Side-chain swaps in a nanobody against Endonuclease V

The target is Endonuclease V: MTRINCIPPSELCGPHLVAEYRELPRVFALVRAAIARGESPSDPRNPPVYTLGKGHVRFFYSRLAYLAKRQASLIAEMQRRGYRPAFREAEGLLGDLPLEWCNDWDPTSEAMALNRERIRERLAGTARRGAGHSSALHPLQCCDATLAVLNQPE

The starting nanobody, numbered sequentially along its chain, is: DVQLVESGGGLVQPGGSLRLSCAASGFTFSDYPMGWFRQAPGKEREFIGAIDWDGDLEFYAISEKGRFTISRDNSKNTLYLQMNSLRPEDTAVYYCAKVRNFFWKGPENADYWGQGTLVTVSS

This is the structural model for those sequences.
């Protein structure tokens, strides 16, 4: 399952951060396959706005520069937290992909709000499941950014 | 019967290096994350780091400041801890652990512990 967040990587729990880091590169393979099938980056199946449902991945098909930039940001945040990812650098992801697929994107406040709400739902569900066992969810393993968002001075 | 047996501890001078090993048996080693912890005299057991099931991702306590490296050899069912630039503060019993969750730092994360191996850093 490929899930691409749009909130800053610092807001993600370790599990969500690492999962996105591992899954995001899959989109580049999907786009290469789409190109081989003769698809256009303007295919009507590609949603015009960020969504968590149908078309979530296809929204990014034409925004590969954003994804490469995001991968670098995920790696940087993982390194800040003490992870040592062993895989290749984000720069190579774009490779020889045509420029018409390699657009940037600025996440909107609506996209980020949608993403944050989904993250809250997932964390609440995980905490509920963990409460029934000797313990799944440790506060120090959750995103510092979840706490930082809640505790921002504004 | 899960068994974890640490070895390689001993006396080392400050600035020195040491490699610890942990021989695992009684479970499918390559299916699980593994961790290293230590316990200094009079202190609680503290997290050093963890490595995911395939060795592709490592996670360290920030306090070790890049001096330690965890690795695994799934063909030998063995976990390793390379410790460099050792200091007297690193004196502790070092424990190998089979952990429930790669992302957890607390000792409650361990399903099974080894017996420990003593590392003494002293001039």
């Amino acid at each position: 399952m490929t899930r691409i967040n749009c909130i800053p990587p610092s807001e993600l729990c370790g599990p969500h951060l690492v999962a996105e880091y591992r899954e995001l590169p899959r989109v580049f393979a999907l786009v290469r396959a789409a190109i081989a099938r003769g698809e256009s980056p303007s295919d009507p199946r590609n949603p015009p706005v960020y969504t968590l449902g149908k078309g979530h991945v296809r929204f990014f098909y034409s925004r590969l520069a954003y994804l490469a930039k995001r991968q670098a940001s995920l790696i940087a945040e993982m390194q800040r937290r003490g992870y040592r990812p062993a895989f290749r650098e984000a720069e190579g992801l774009l490779g020889d992909l045509p420029l018409e697929w390699c657009n940037d994107w600025d996440p909107t406040s609506e996209a980020m709000a949608l993403n944050r709400e989904r993250i809250r739902e997932r964390l609440a569900g995980t905490a509920r499941r963990g409460a029934g066992h000797s313990s799944a969810l440790h506060p120090l393993q959750c995103c510092d950014a979840t706490l930082a968002v809640l505790n921002q001075p504004e | 019967d899960v068994q974890l047996v640490e070895s390689g501890g001993g006396l080392v001078q400050p600035g020195g290096s040491l490699r610890l090993s942990c021989a695992a048996s009684g479970f499918t080693f390559s299916d699980y994350p593994m961790g290293w912890f230590r316990q200094a005299p009079g202190k609680e057991r503290e997290f050093i780091g963890a490595i995911d099931w395939d060795g592709d991702l490592e996670f360290y306590a920030i306090s070790e400041k890049g001096r330690f490296t965890i690795s695994r050899d799934n063909s030998k069912n063995t976990l390793y801890l390379q410790m460099n630039s050792l200091r007297p503060e690193d004196t502790a019993v070092y424990y190998c652990a089979k952990v429930r969750n790669f992302f957890w730092k607390g000792p409650e994360n361990a399903d099974y512990w080894g017996q420990g191996t003593l590392v003494t850093v002293s001039s």

Every structure and binding outcome here is a computer prediction, with nothing measured at the bench.

The first candidate makes two swaps in the nanobody's CDR3, W104T and E108Y, and predicted binding is weaker. In the starting design, our first parent, W104 rests against target H138 and makes a backbone hydrogen bond to target Q141, while E108 has no steady partner. The variant cannot be placed reliably. Losing the indole may matter, but the two swaps cannot be separated.

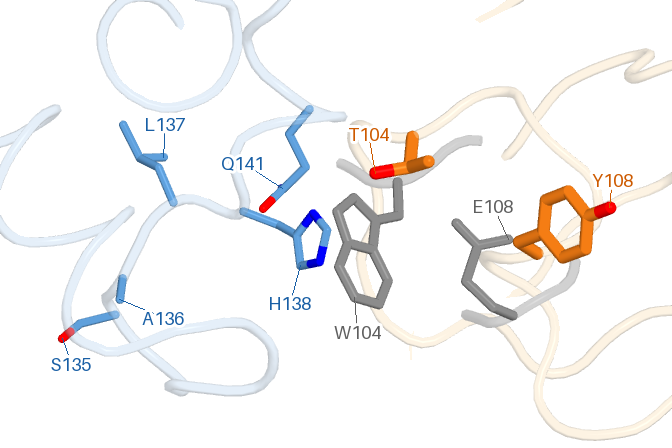
W104T and E108Y near target H138 and Q141, with old side chains in gray, new ones in orange and target residues in blue. These views use one predicted model apiece and draw its polar contacts as dashes; the text goes by what most predictions agree on, which may be fewer bonds.

F103I, in the same loop, gives weaker predicted binding. The parent's phenylalanine lies against target G14, P15, V18 and Y83, with a backbone hydrogen bond to Q141. With isoleucine, no convincing pose emerges. It is still hydrophobic, so its branched shape may be a poor substitute for a flat ring.

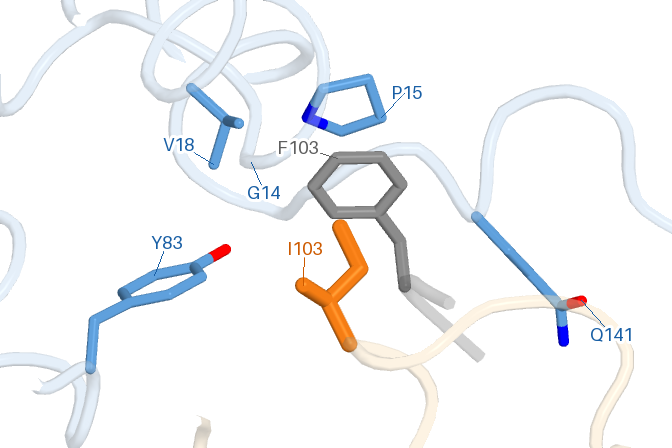
F103I beside target G14, P15, V18 and Y83.

With F103S, predicted binding is again weaker than the parent's. The nanobody's placement is uncertain, and a small polar serine presumably cannot cover the surface that the ring spans between target P15 and Y83.

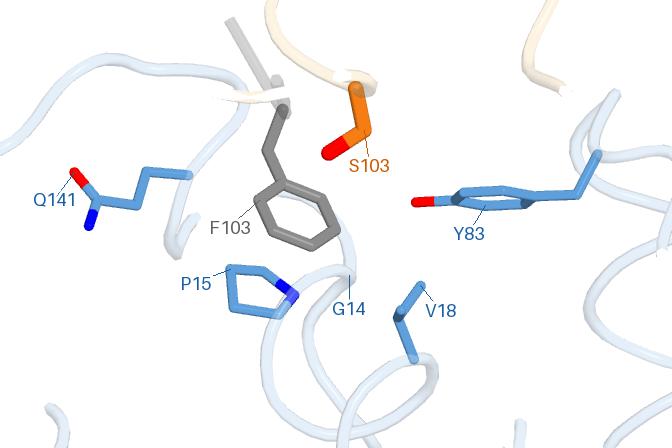
F103S beside target G14, P15, V18 and Y83.

The CDR3 swap N101D strengthens predicted binding, and this candidate becomes the parent. The asparagine has no steady target contact, and the aspartate only grazes target L140 and Q141. It adds a negative charge with little change in shape, but such slight contacts do not explain the gain.

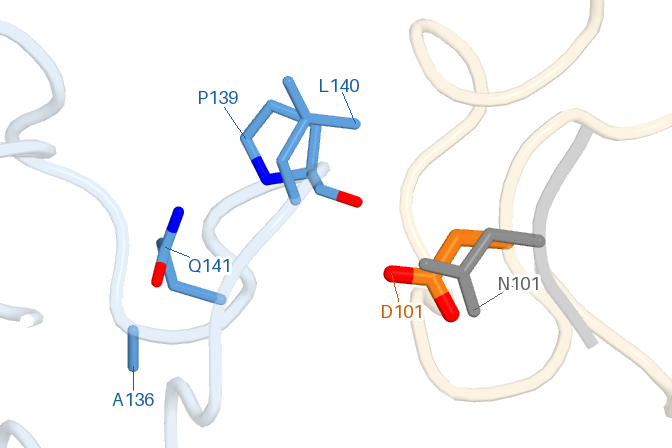
N101D near target P139, L140 and Q141.

On this new parent, W104D weakens predicted binding. The tryptophan leans on target H138, whereas the aspartate variant has no well-defined pose. A second carboxylate close to the nanobody's own D101 may be unwelcome, though that is only an inference.

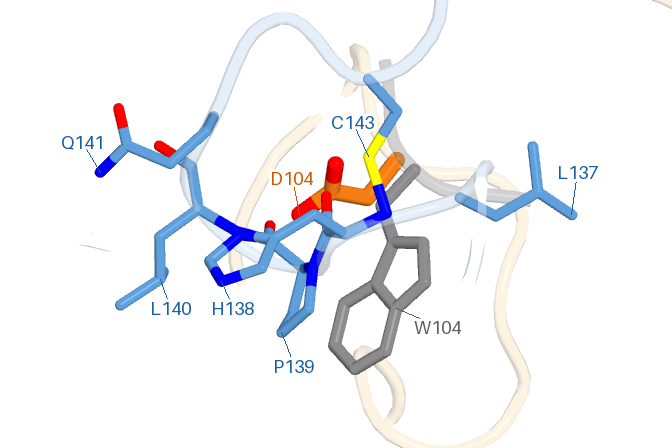
W104D laid onto the parent's pose, near target L137, H138 and Q141.

Further along CDR3, G106S leaves predicted binding about the same, and the parent is kept. Neither glycine nor serine holds a contact with the target, which fits a position outside the interface.

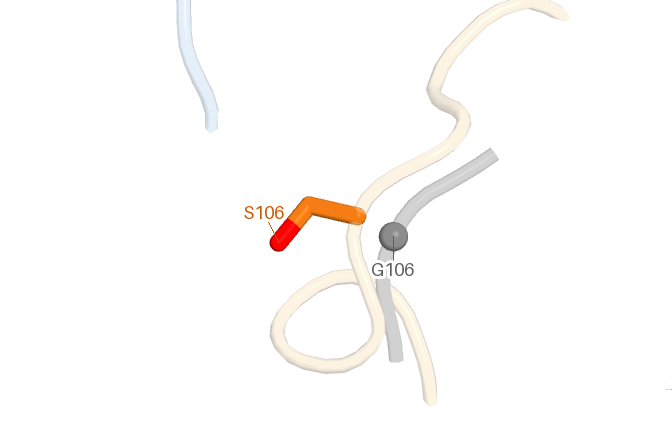
G106S, with no target residue close enough to be drawn.

The next candidate pairs L57V in CDR2 with K105A in CDR3, and predicted binding is weaker. The leucine sits against target V18, Y83 and P85, while the shorter valine meets Y21, M78 and Y83. The nanobody also shifts, and its framework residue I62 loses contact with target R81. Position 105 has no steady contact before or after, but it could act indirectly, so neither swap can take the blame alone.

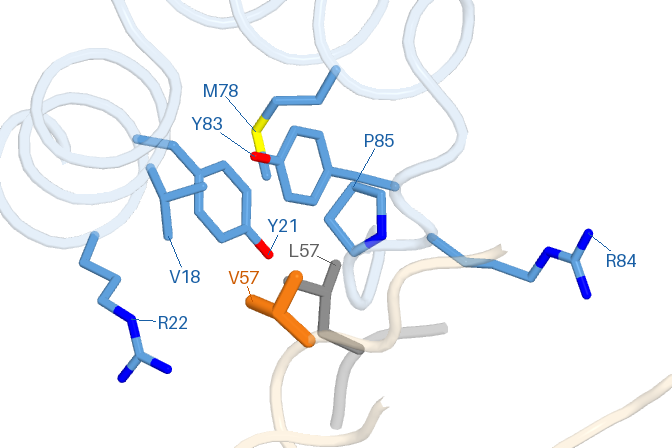
L57V among target V18, Y21, M78, Y83 and P85.

F103H makes little difference to predicted binding and is not carried forward. Histidine keeps the contacts with target G14, P15, V18 and Y83 and adds a hydrogen bond to Y83. Elsewhere, nanobody L57 picks up target M78, while nanobody W104 leaves target H138. That a more polar ring can stand in suggests that flat, aromatic shape matters more here than hydrophobicity alone.

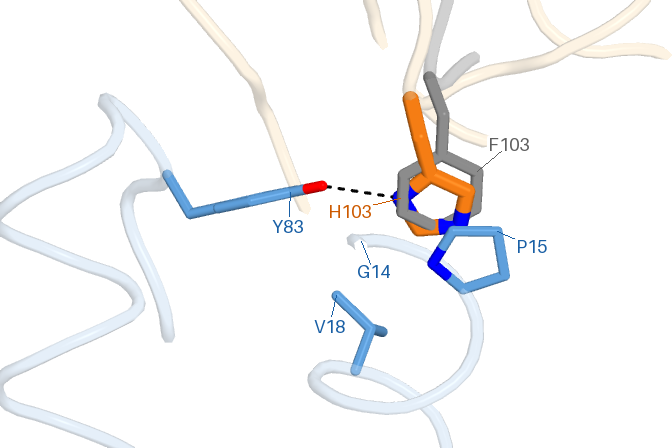
F103H beside target G14, P15, V18 and Y83.

In CDR2, F59Y leaves predicted binding essentially unchanged, so the parent stays. Both rings lie against target G82 and Y83, and the added hydroxyl finds no new partner.

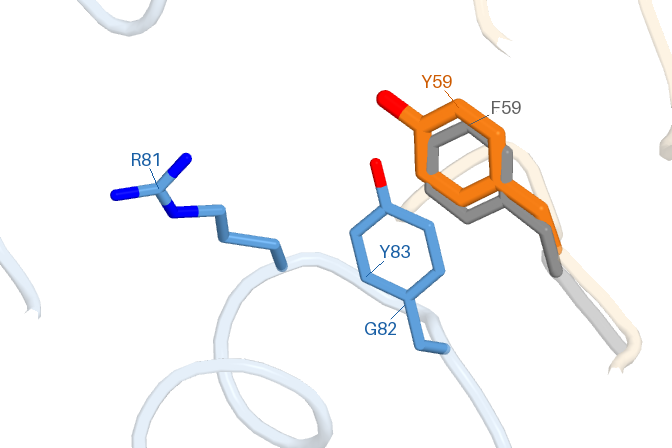
F59Y alongside target R81, G82 and Y83.

With D101P, predicted binding is far weaker. The aspartate only brushes target L140 and Q141, yet the proline variant cannot be docked with confidence. Those contacts seem too light to account for the drop. More plausibly, proline restricts the backbone and disturbs how CDR3 presents its neighbouring aromatic residues.

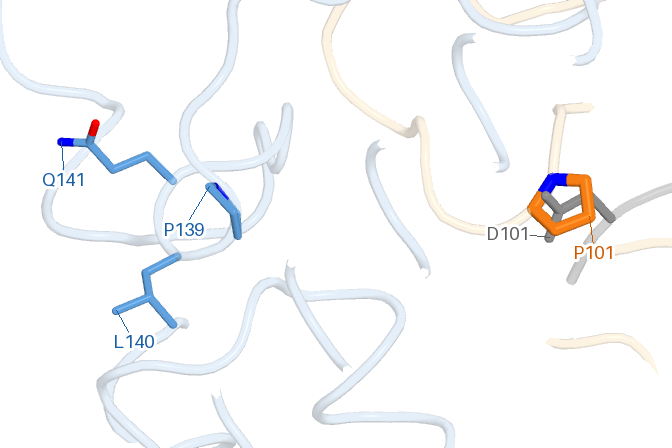
D101P near target P139, L140 and Q141.

F103L gives much weaker predicted binding. The parent's contacts with target G14, P15, V18 and Y83 give way to an unreliable pose. Leucine is greasy and fairly large but not planar, so the contrast with histidine supports a preference for a ring.

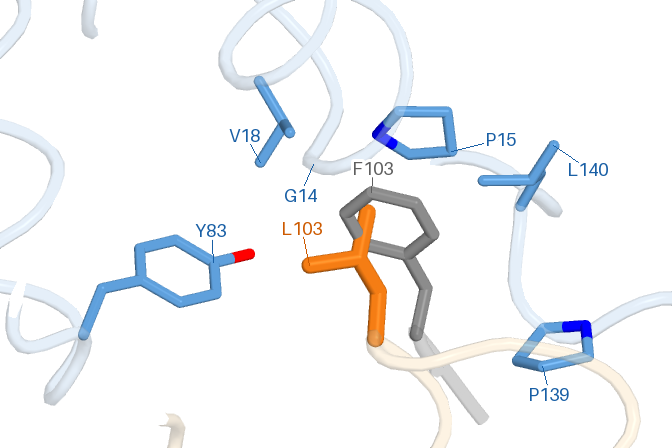
F103L beside target G14, P15, V18 and Y83.

Combining V99I and W104S in CDR3 leaves predicted binding about level, and neither is kept. Position 99 makes no steady contact in either form. At 104, the tryptophan's packing against target H138 is replaced by a glancing touch on target Q141. The indole therefore looks dispensable, at least alongside V99I, and its removal alone probably does not explain the earlier losses at this position.

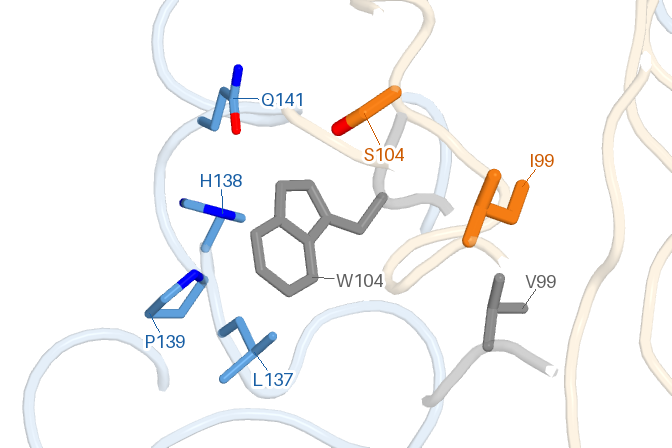
W104S and V99I, with target L137, H138, P139 and Q141.

Two CDR2 swaps, W53E and L57V, together make predicted binding stronger, and both pass into the parent. The leucine's contacts with target V18, Y83 and P85 become valine contacts with M78 and Y83, and nanobody I62 again parts from target R81. Position 53 has no steady partner as either residue, so the contacts offer no clear reason for the gain. L57V has now appeared in both a weaker and a stronger candidate, which suggests that its companion swap matters, but its own effect is not isolated.

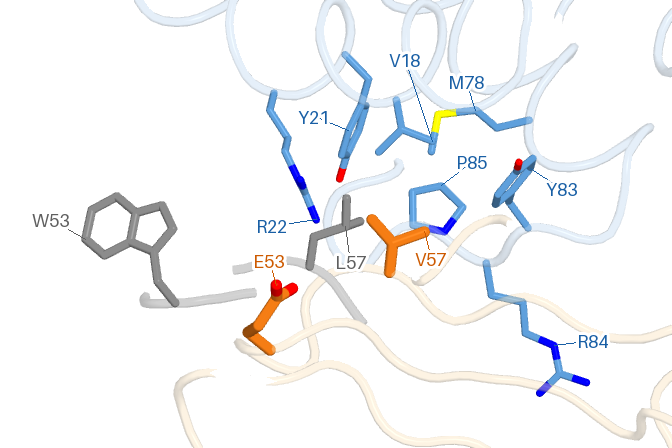
L57V and W53E, with target V18, M78, Y83 and P85.

D52M, also in CDR2, yields stronger predicted binding and is carried forward. The aspartate forms a salt bridge with target R22, whereas methionine packs against both V18 and R22. Nanobody D54 now takes over the salt bridge, and its neighbour D56 settles against the same arginine, although framework F68 loses a backbone hydrogen bond to target R84. The loop seems to gain nonpolar packing while keeping its charge pairing.

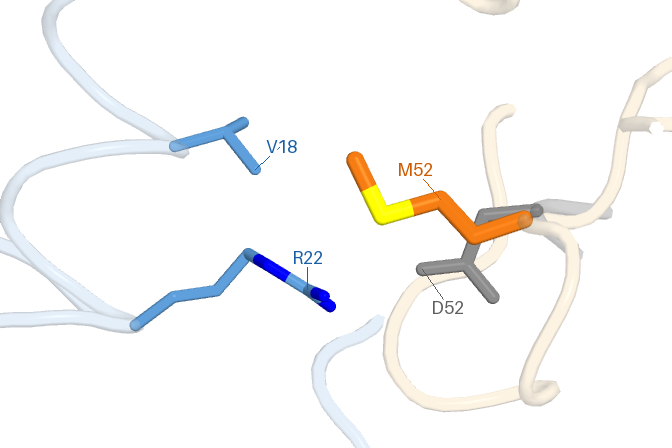
D52M next to target V18 and R22.

Predicted binding weakens with D54W. The salt bridge to target R22 is replaced by a marginal touch from the indole, and nanobody M52 and D56 both lose their packing on that arginine. The aspartate may hold R22 where the rest of the loop can reach it, something a bulky neutral ring would do poorly.

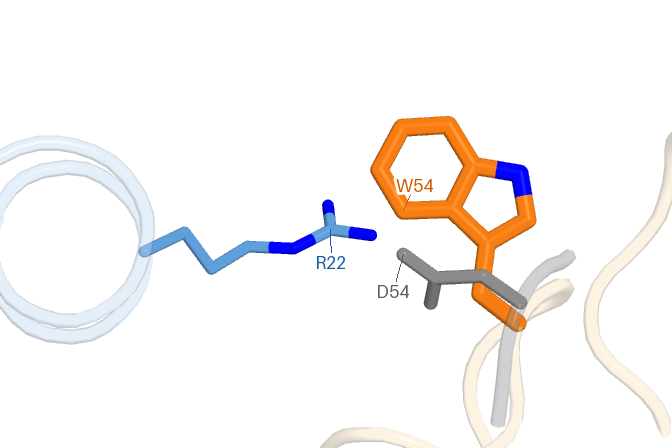
D54W next to target R22.

Back in CDR3, F103N makes predicted binding far weaker. Asparagine still reaches target G14, P15 and Y83 and, like histidine, hydrogen bonds to Y83. It loses target V18, however, and nanobody D56 no longer packs against target R22. The hydrogen bond apparently cannot make up for the ring's broader coverage.

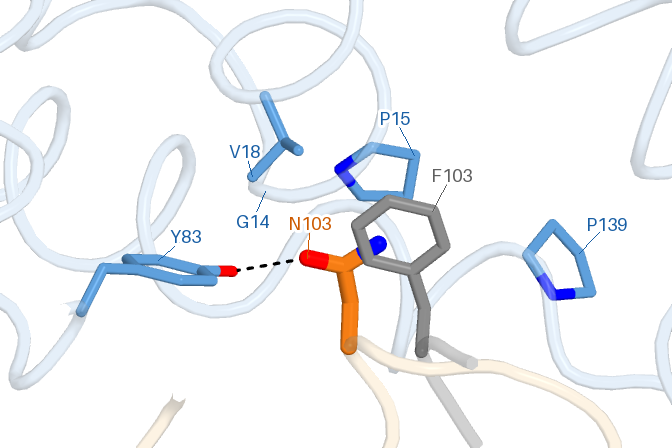
F103N beside target G14, P15, V18 and Y83.

A candidate carrying E58S in CDR2 and F103I in CDR3 has much weaker predicted binding. In the parent, E58 engages target R84 through a backbone-to-backbone hydrogen bond, packing and a salt bridge, while F103 covers target G14, P15, V18 and Y83. The variant has no trustworthy pose. Serine cannot supply the salt bridge, but F103I was already unfavorable alone on an earlier parent, so the cost of E58S is unknown.

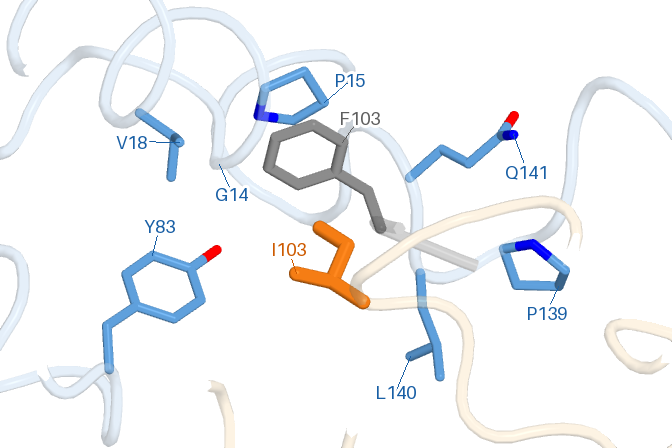
F103I with target G14, P15, V18, Y83 and P139.

The best design carries D52M, W53E, L57V and N101D, and its predicted binding is far stronger than the starting nanobody's, with a confidently modelled interface. Its sequence is: DVQLVESGGGLVQPGGSLRLSCAASGFTFSDYPMGWFRQAPGKEREFIGAIMEDGDVEFYAISEKGRFTISRDNSKNTLYLQMNSLRPEDTAVYYCAKVRDFFWKGPENADYWGQGTLVTVSS

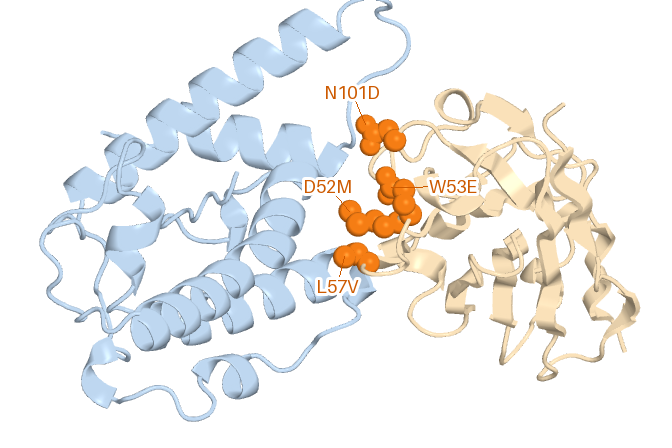
The whole final complex, with the target in pale blue, the nanobody in pale orange and the side chains that differ from the start as orange spheres.

The predictions favor a binder that runs its backbone along target residues G82 to A86. Nanobody D56, E58 and Y60 make backbone-to-backbone hydrogen bonds with target A86, R84 and G82, respectively. Target R84 also takes a salt bridge from nanobody E58 and a hydrogen bond from framework T69, and the final model shows framework I62 back against target R81. Around target Y83 gather the nanobody's aliphatic V57, which also reaches target Y21 and M78, and its aromatic F59, F102 and F103. Tyrosine serves about as well at 59.

At target R22, the favored arrangement is nonpolar packing from nanobody M52 with acidic partners at 54 and 56. The target patch of G14, P15, V18 and Y83 prefers a flat ring at nanobody position 103, either phenylalanine or histidine. Aspartate is favored at 101, as is E53 together with V57, though the contacts do not say why. The swaps to avoid, on these predictions, are aliphatic or small polar residues at 103, proline at 101, aspartate at 104 and tryptophan in place of the acid at 54.